User: What surface does this nanobody cover on its target, a YdhG-like domain-containing protein from Actinomycetota?

Target: MDPVQEYVDAVAPGHRPLFDRVNGLILEEFPQASVALSYGMPTYRVEKRRLHIGVWQHGVSIYGWGTDRDGGFSSRHPTLISGKATIRLRSTDMAAVSDEELRALIRAALSP

Starting nanobody: EVQLLESGGGEVQPGGSLRLSCAASGFTFSDSIMSWYRQAPGKQREWVSIISRGGNAGYAESVKGRFTISRDNAKNTLYLQMSSLRAEDTAVYYCARILRPWLNPKQASSADYWGQGTLVTVKP

Structure prediction before any mutation:
Amino acid sequence: MDPVQEYVDAVAPGHRPLFDRVNGLILEEFPQASVALSYGMPTYRVEKRRLHIGVWQHGVSIYGWGTDRDGGFSSRHPTLISGKATIRLRSTDMAAVSDEELRALIRAALSP
Amino acid sequence: EVQLLESGGGEVQPGGSLRLSCAASGFTFSDSIMSWYRQAPGKQREWVSIISRGGNAGYAESVKGRFTISRDNAKNTLYLQMSSLRAEDTAVYYCARILRPWLNPKQASSADYWGQGTLVTVKP
Repeated sequence: MDPVQEYVDAVAPGHRPLFDRVNGLILEEFPQASVALSYGMPTYRVEKRRLHIGVWQHGVSIYGWGTDRDGGFSSRHPTLISGKATIRLRSTDMAAVSDEELRALIRAALSP
Repeated sequence: EVQLLESGGGEVQPGGSLRLSCAASGFTFSDSIMSWYRQAPGKQREWVSIISRGGNAGYAESVKGRFTISRDNAKNTLYLQMSSLRAEDTAVYYCARILRPWLNPKQASSADYWGQGTLVTVKP
């Protein structure tokens, strides 16, 4: 049994569409990424870069994207930033961030 | 019936170039993530390159900078442009369709269909 598959199967139905959207965008941009659990959540690795994707109370959290490697996301969406460097997307407002902005974040975080 | 048919293999001098093609049929090619693998005599099959539906590519470290994967969705064809070829690139090259993209591409279980392969020989 693959632990990532177990995690994905357990994602609450209300958050699954947003989780699938973020997962799909990461693997579209970086099909070579390896995915394993780290800190209890899916972690996408490309060379020495990584990105963690977890489910939180109201949606999907994104973190592990090093300092200044967010493609300007924090400047454009300051209300989606939580704590020191966590992006918190809300399942009830998936349109608040476009696919192109998520792709830009993903490229900035995982490009060598 | 899913079919993947590689072509373009052959003999080449060190430093030379080859372009491999893989004709796909029996499925919606544009919806699939596709990959190249290779197997040298007496060795395990190894991952070479992968390409997403939209054309984003990844490469094994041993071929990065020398090989370019591409796709033509209108022609249902996958390509591998190989340059700066070395003796260690000698292998049978396989086209593959990826079923489980969240698995590590080095894992053969990520792919569900394979071509029969095309031989590339880099002369000493």

Model: It covers the end of a helix, the following loop and strand, and part of the N-terminal helix. The binder's CDR2 hydrogen-bonds to target Glu28, its Trp47 and Ile50 rest on the Pro31–Gln32 loop, and CDR3 reaches target Gln5, Leu27 and Val35. All structures and binding outcomes here are computed, not measured. Numbering is sequential along each chain, without an antibody scheme.

User: What is the net effect on binding of Ala57→Gly?

Model: No net effect is predicted, so the parent sequence stays. In CDR2, Ala57 only grazes target Gln32, and glycine just brushes Pro31 and Gln32. Binder Asn56 and Asn104 lose their packing on target Glu29 and Ser34, at no apparent cost.

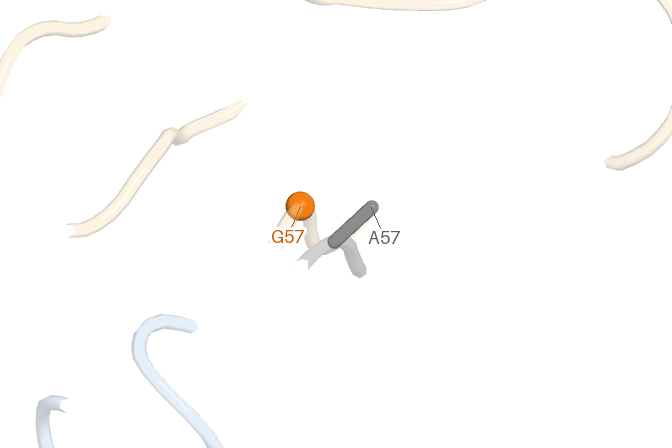
Ala57→Gly, with old side chains gray, new ones orange and target residues blue, though none is close enough to appear here. The close-ups each come from a single predicted structure, whose polar contacts are dashed; the text follows the consensus of the predictions, so the two can differ.

User: Assume Ser52→Met + Trp102→Tyr is introduced. Is binding predicted to drop?

Model: Yes, it is predicted to drop. Ser52 in CDR2 hydrogen-bonds to both the backbone and side chain of target Glu28, while Trp102 in CDR3 bonds to Gln5 and rests against Val35. The mutant cannot be placed reliably on the target, and either mutation could be responsible.

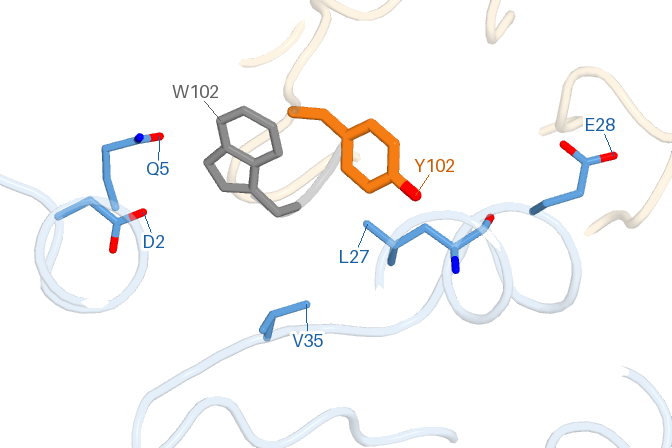
Trp102→Tyr laid onto the parent's pose, near target Gln5, Leu27 and Val35.

User: How would you categorise Ala57→Leu + Pro105→Tyr for affinity?

Model: As strongly affinity-reducing in the prediction. Ala57 hardly meets target Gln32, whereas Pro105 in CDR3 sits against it. Both replacements add bulk and might crowd that loop, but there is no dependable complex to confirm this.

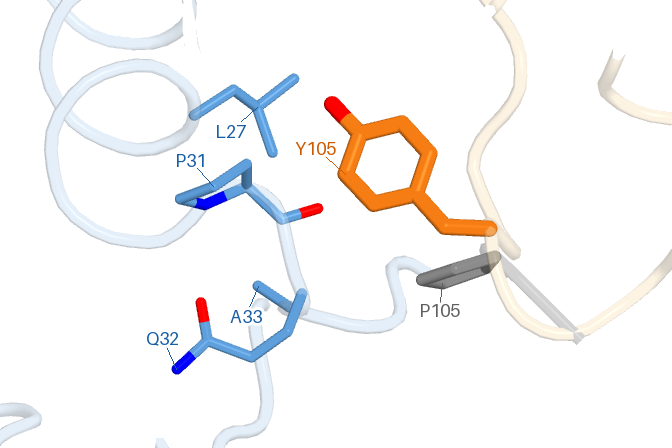
Pro105→Tyr laid onto the parent's pose, near target Pro31, Gln32 and Ala33.

User: Is the Ala57→His mutant a poorer binder than the parent sequence?

Model: No, it is predicted to be equivalent, and it is not kept. Histidine only skims target Pro31 and Gln32, adding little to alanine's faint contact. Binder Arg53 also gains a salt bridge to target Glu28, without evident benefit.

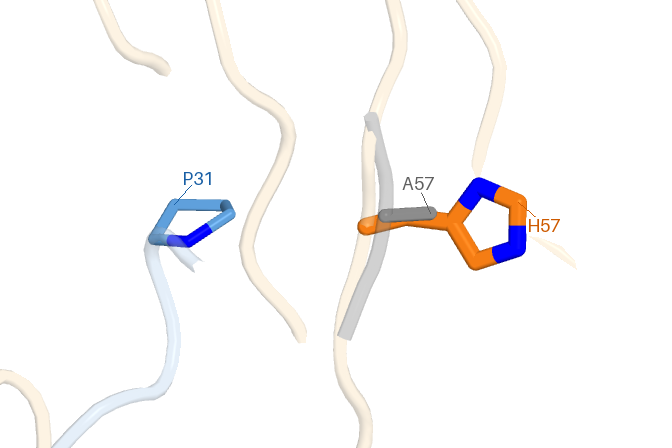
Ala57→His beside target Pro31.

User: What verdict would you give Ser52→Val?

Model: Unfavourable; predicted binding falls sharply, and no convincing pose remains. Valine lacks the hydroxyl with which serine bonds to target Glu28, and it brings a branched side chain near Pro31. This site probably needs something small and polar.

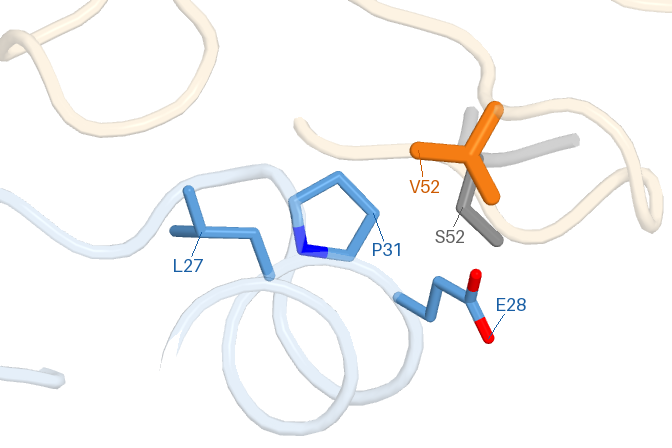
Ser52→Val with target Leu27, Glu28 and Pro31.

User: What is the net effect of Asn56→Leu + Leu103→Lys?

Model: A large net loss in predicted binding. Asn56 in CDR2 bonds to the backbone of target Glu28 and leans on Glu29, while Leu103 in CDR3 scarcely reaches Asp2. A leucine side chain cannot make asparagine's bond, a plausible cause, but the mutant's placement is uncertain and the lysine may contribute.

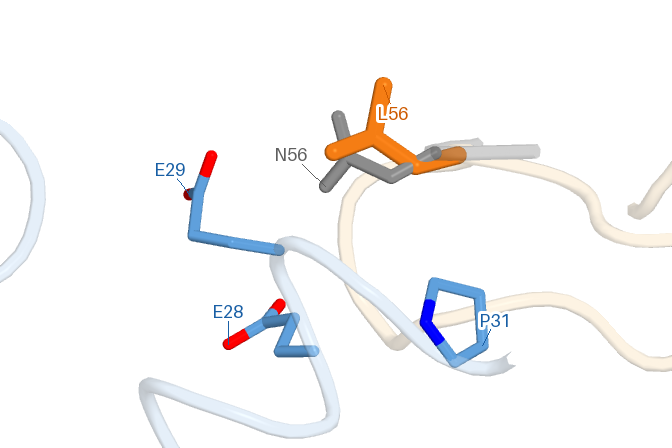
Asn56→Leu with target Glu28, Glu29 and Pro31.

User: Suppose Asn56→Val + Trp102→Met is made. Does binding drop?

Model: Yes, it is expected to drop. Valine cannot reproduce asparagine's hydrogen bond to target Glu28, and methionine lacks the indole that bonds to Gln5. With no trustworthy pose, the two effects cannot be separated.

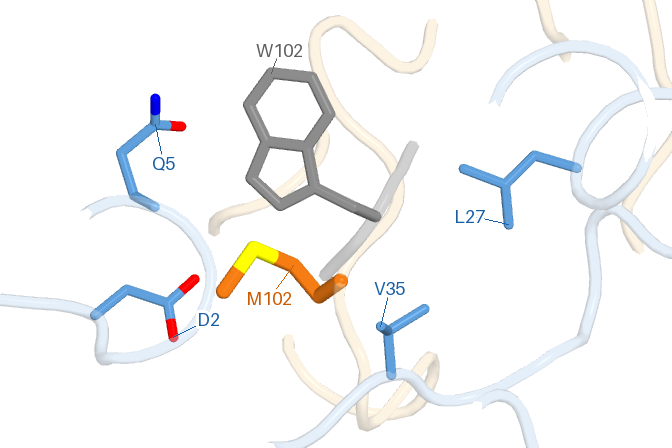
Trp102→Met laid onto the parent's pose, near target Gln5, Leu27 and Val35.

User: Is Leu99→Arg affinity-enhancing, affinity-reducing or affinity-neutral?

Model: It is predicted to be affinity-enhancing, and it joins the parent sequence. Neither residue at this CDR3 position holds a lasting contact with the target. Binder Arg53 gains a salt bridge to target Glu28, but that also appears in the neutral Ala57→His mutant, so the contacts do not fully explain the gain.

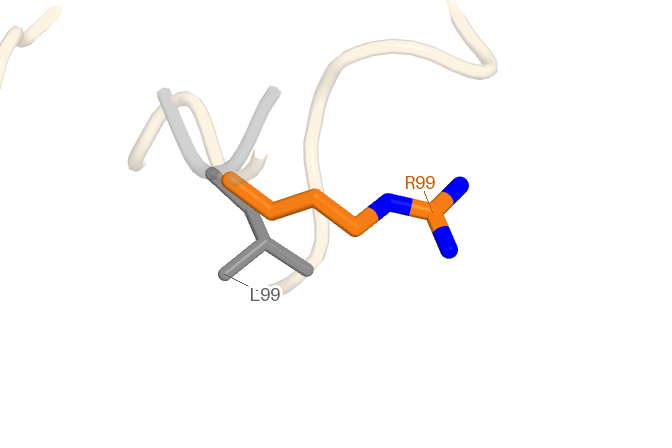
Leu99→Arg, with no target residue close enough to draw.

User: Is Ser52→Asn + Gly54→Lys a poorer binder than this parent sequence?

Model: Yes, it is predicted to be far poorer, with no reliable bound arrangement. Ser52 and the backbone of Gly54 both hydrogen-bond to target Glu28. Asparagine is polar but longer than serine, and lysine may strain a turn suited to glycine, so either could disturb CDR2.

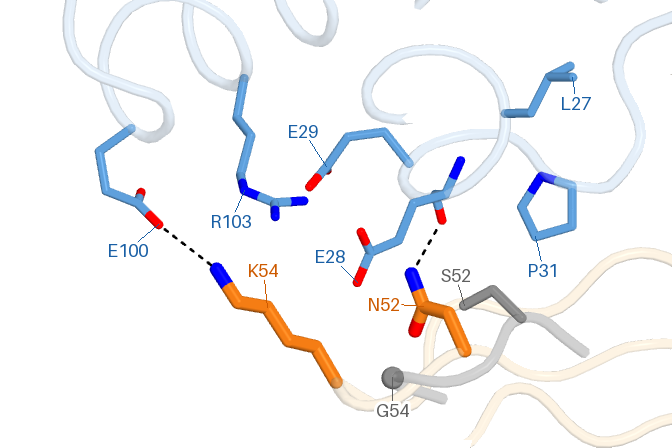
Ser52→Asn + Gly54→Lys with target Glu28, Pro31, Glu100 and Arg103.

User: What is your verdict on Pro105→Ala + Ser110→Ala?

Model: Neutral; computed binding is flat, and neither is kept. Pro105 now only brushes target Pro31 and Ala33, and alanine still brushes Pro31. Position 110, also in CDR3, has no stable contact either way. Binder Trp102 settles against target Leu27 without a net benefit.

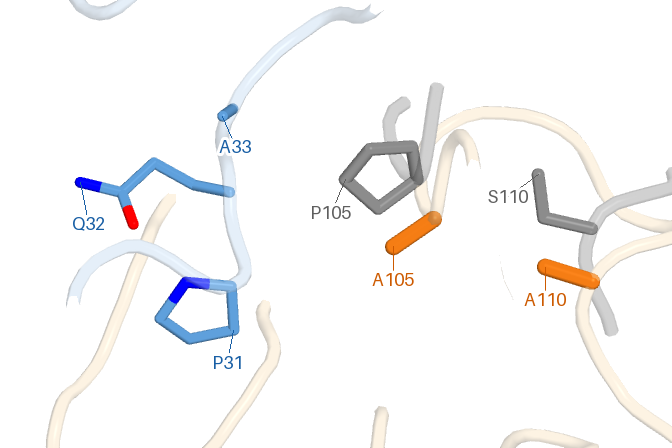
Pro105→Ala + Ser110→Ala with target Pro31, Gln32 and Ala33.

User: What net effect does Trp102→Val + Lys106→Ile have?

Model: A net gain in predicted binding, and both enter the parent sequence. In the Arg99 background, Trp102 merely grazes target Asn23 and Leu27, whereas Val102 bonds to Asn23 through its backbone. Further along CDR3, Ile106 lies against target Gln32, where lysine has no persistent contact. The smaller valine may let the loop approach while isoleucine adds packing, but neither can be credited alone.

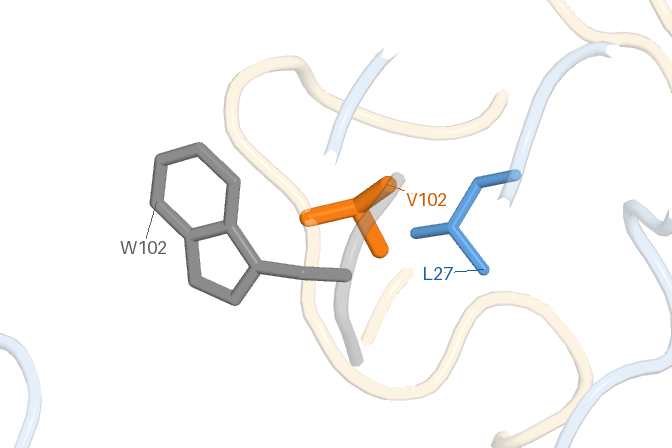
Trp102→Val near target Leu27, with the old binder laid onto the new pose.

User: Assume Arg53→Lys + Pro105→Ala is introduced. Is binding predicted to drop?

Model: No, it is predicted to rise, and both are carried forward. In CDR2, Lys53 keeps the backbone hydrogen bond to target Glu28 but loses arginine's salt bridge. Pro105, now resting on target Leu27 and Pro31, gives way to an alanine that just skims Pro31. These reduced contacts do not explain the improvement.

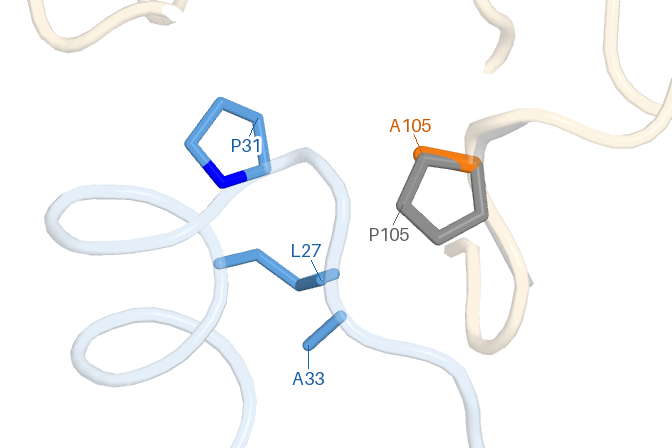
Pro105→Ala with target Leu27, Pro31 and Ala33.

User: Categorise Lys53→Arg + Asn104→Ser for affinity.

Model: Strongly affinity-reducing, as modelled. Arg53 trades the backbone bond to target Glu28 for a salt bridge and comes near the like charge of target Arg103. In CDR3, Asn104 packs against target Val35 and bonds to its backbone, while the shorter serine only grazes Leu27. Both repulsion and a lost hold on the strand could matter.

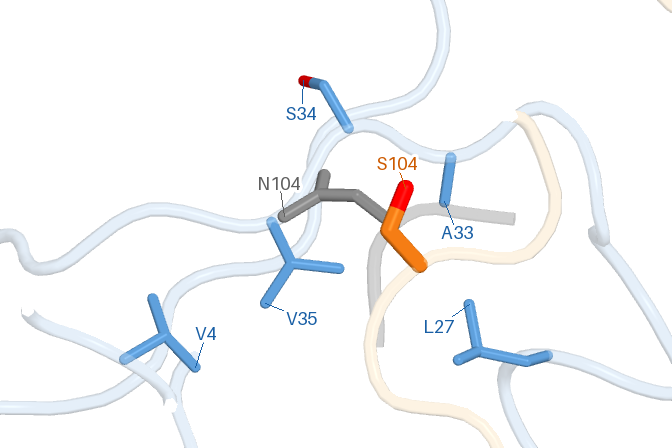
Asn104→Ser with target Leu27, Ser34 and Val35.

User: Is the Ser52→Arg mutant a poorer binder than the parent sequence?

Model: Yes, far poorer by prediction, and it finds no credible pose. Arginine might seem a natural partner for target Glu28, but serine bonds to that residue while tucked against Pro31. A long side chain probably cannot fit there, whatever its charge.

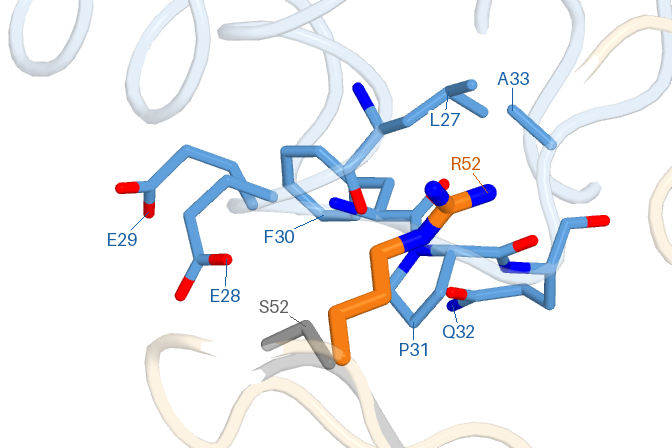
Ser52→Arg laid onto the parent's pose, near target Glu28, Glu29 and Pro31.

User: What verdict does Ala105→Ser + Ile106→Thr get?

Model: Unfavourable; modelled binding falls a long way. Ser105 stays marginal like alanine, brushing target Leu27 and Pro31, while Thr106 gives up isoleucine's packing on Gln32 and only grazes Pro31. Binder Trp47 also leaves Gln32, Ser52 loses its bonds to Glu28, and Lys53 nears target Arg103. New contacts from binder Ile33 to Pro31 and Asn56 to Glu29 do not appear to compensate. The more polar pair seems to shift the whole interface.

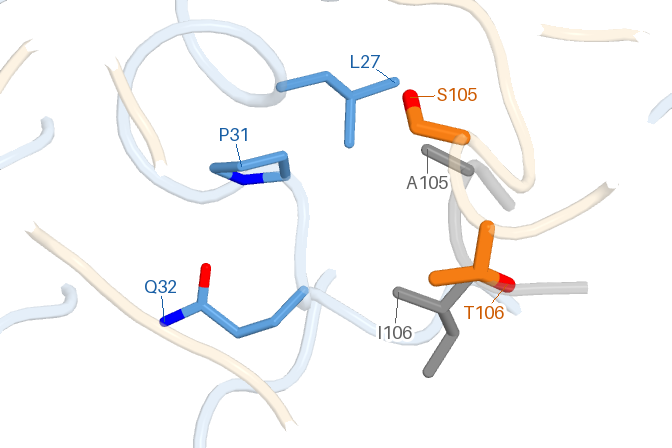
Ala105→Ser + Ile106→Thr with target Leu27, Pro31 and Gln32.

User: What is the net effect of Val102→Trp?

Model: A large net loss in predicted binding. The backbone bond to target Asn23 disappears, tryptophan only skims Gln5 and Leu27, and binder Leu103 loses its packing on Gln5. This single reversion shows that valine matters in this background, probably because the bulky indole keeps the loop from seating.

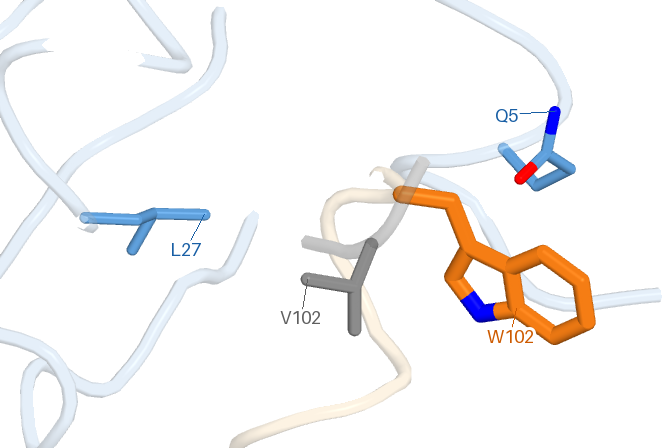
Val102→Trp with target Gln5 and Leu27.

User: Which design is best overall?

Model: The one carrying Arg53→Lys + Leu99→Arg + Trp102→Val + Pro105→Ala + Lys106→Ile. It is predicted to bind far better than the start, with a confidently modelled interface.

Its sequence: EVQLLESGGGEVQPGGSLRLSCAASGFTFSDSIMSWYRQAPGKQREWVSIISKGGNAGYAESVKGRFTISRDNAKNTLYLQMSSLRAEDTAVYYCARIRRPVLNAIQASSADYWGQGTLVTVKP

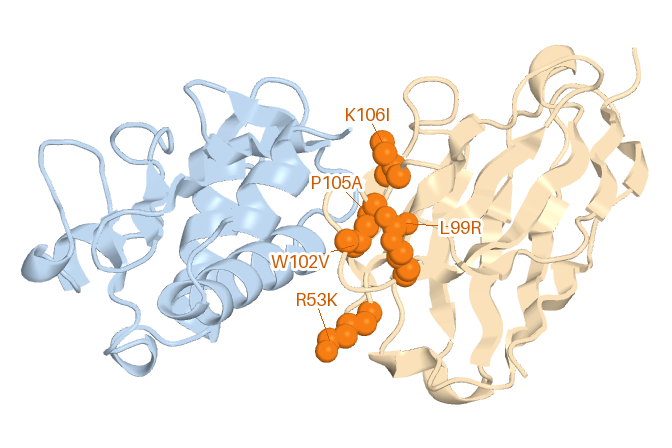
The whole final complex, with the target pale blue, the binder pale orange and side chains that differ from the start as orange spheres.

User: What does this target want from a binder?

Model: The predictions favour a CDR2 that surrounds target Glu28 with hydrogen bonds, from the small hydroxyl side chain of Ser52, the amide of Asn56 and the backbones of Lys53 and Gly54. Hydrophobic Trp47, Ile50 and Ile106 cover the target's Pro31–Gln32 loop, and framework Lys64 pairs with target Glu47.

In CDR3, they favour a compact Val102 with its backbone bonded to target Asn23, a nonpolar Leu103 against Val4, Gln5 and Val8, and Asn104 reaching the backbone of Val35. Arg99 seems to help indirectly, while position 57 accepts glycine or histidine without gain.

They argue most clearly against a larger or nonpolar residue at binder position 52 and against restoring tryptophan at 102. On the less direct evidence of paired mutations, they also disfavour hydrophobic residues at 56, a shorter side chain at 104 and polar ones at 105 and 106.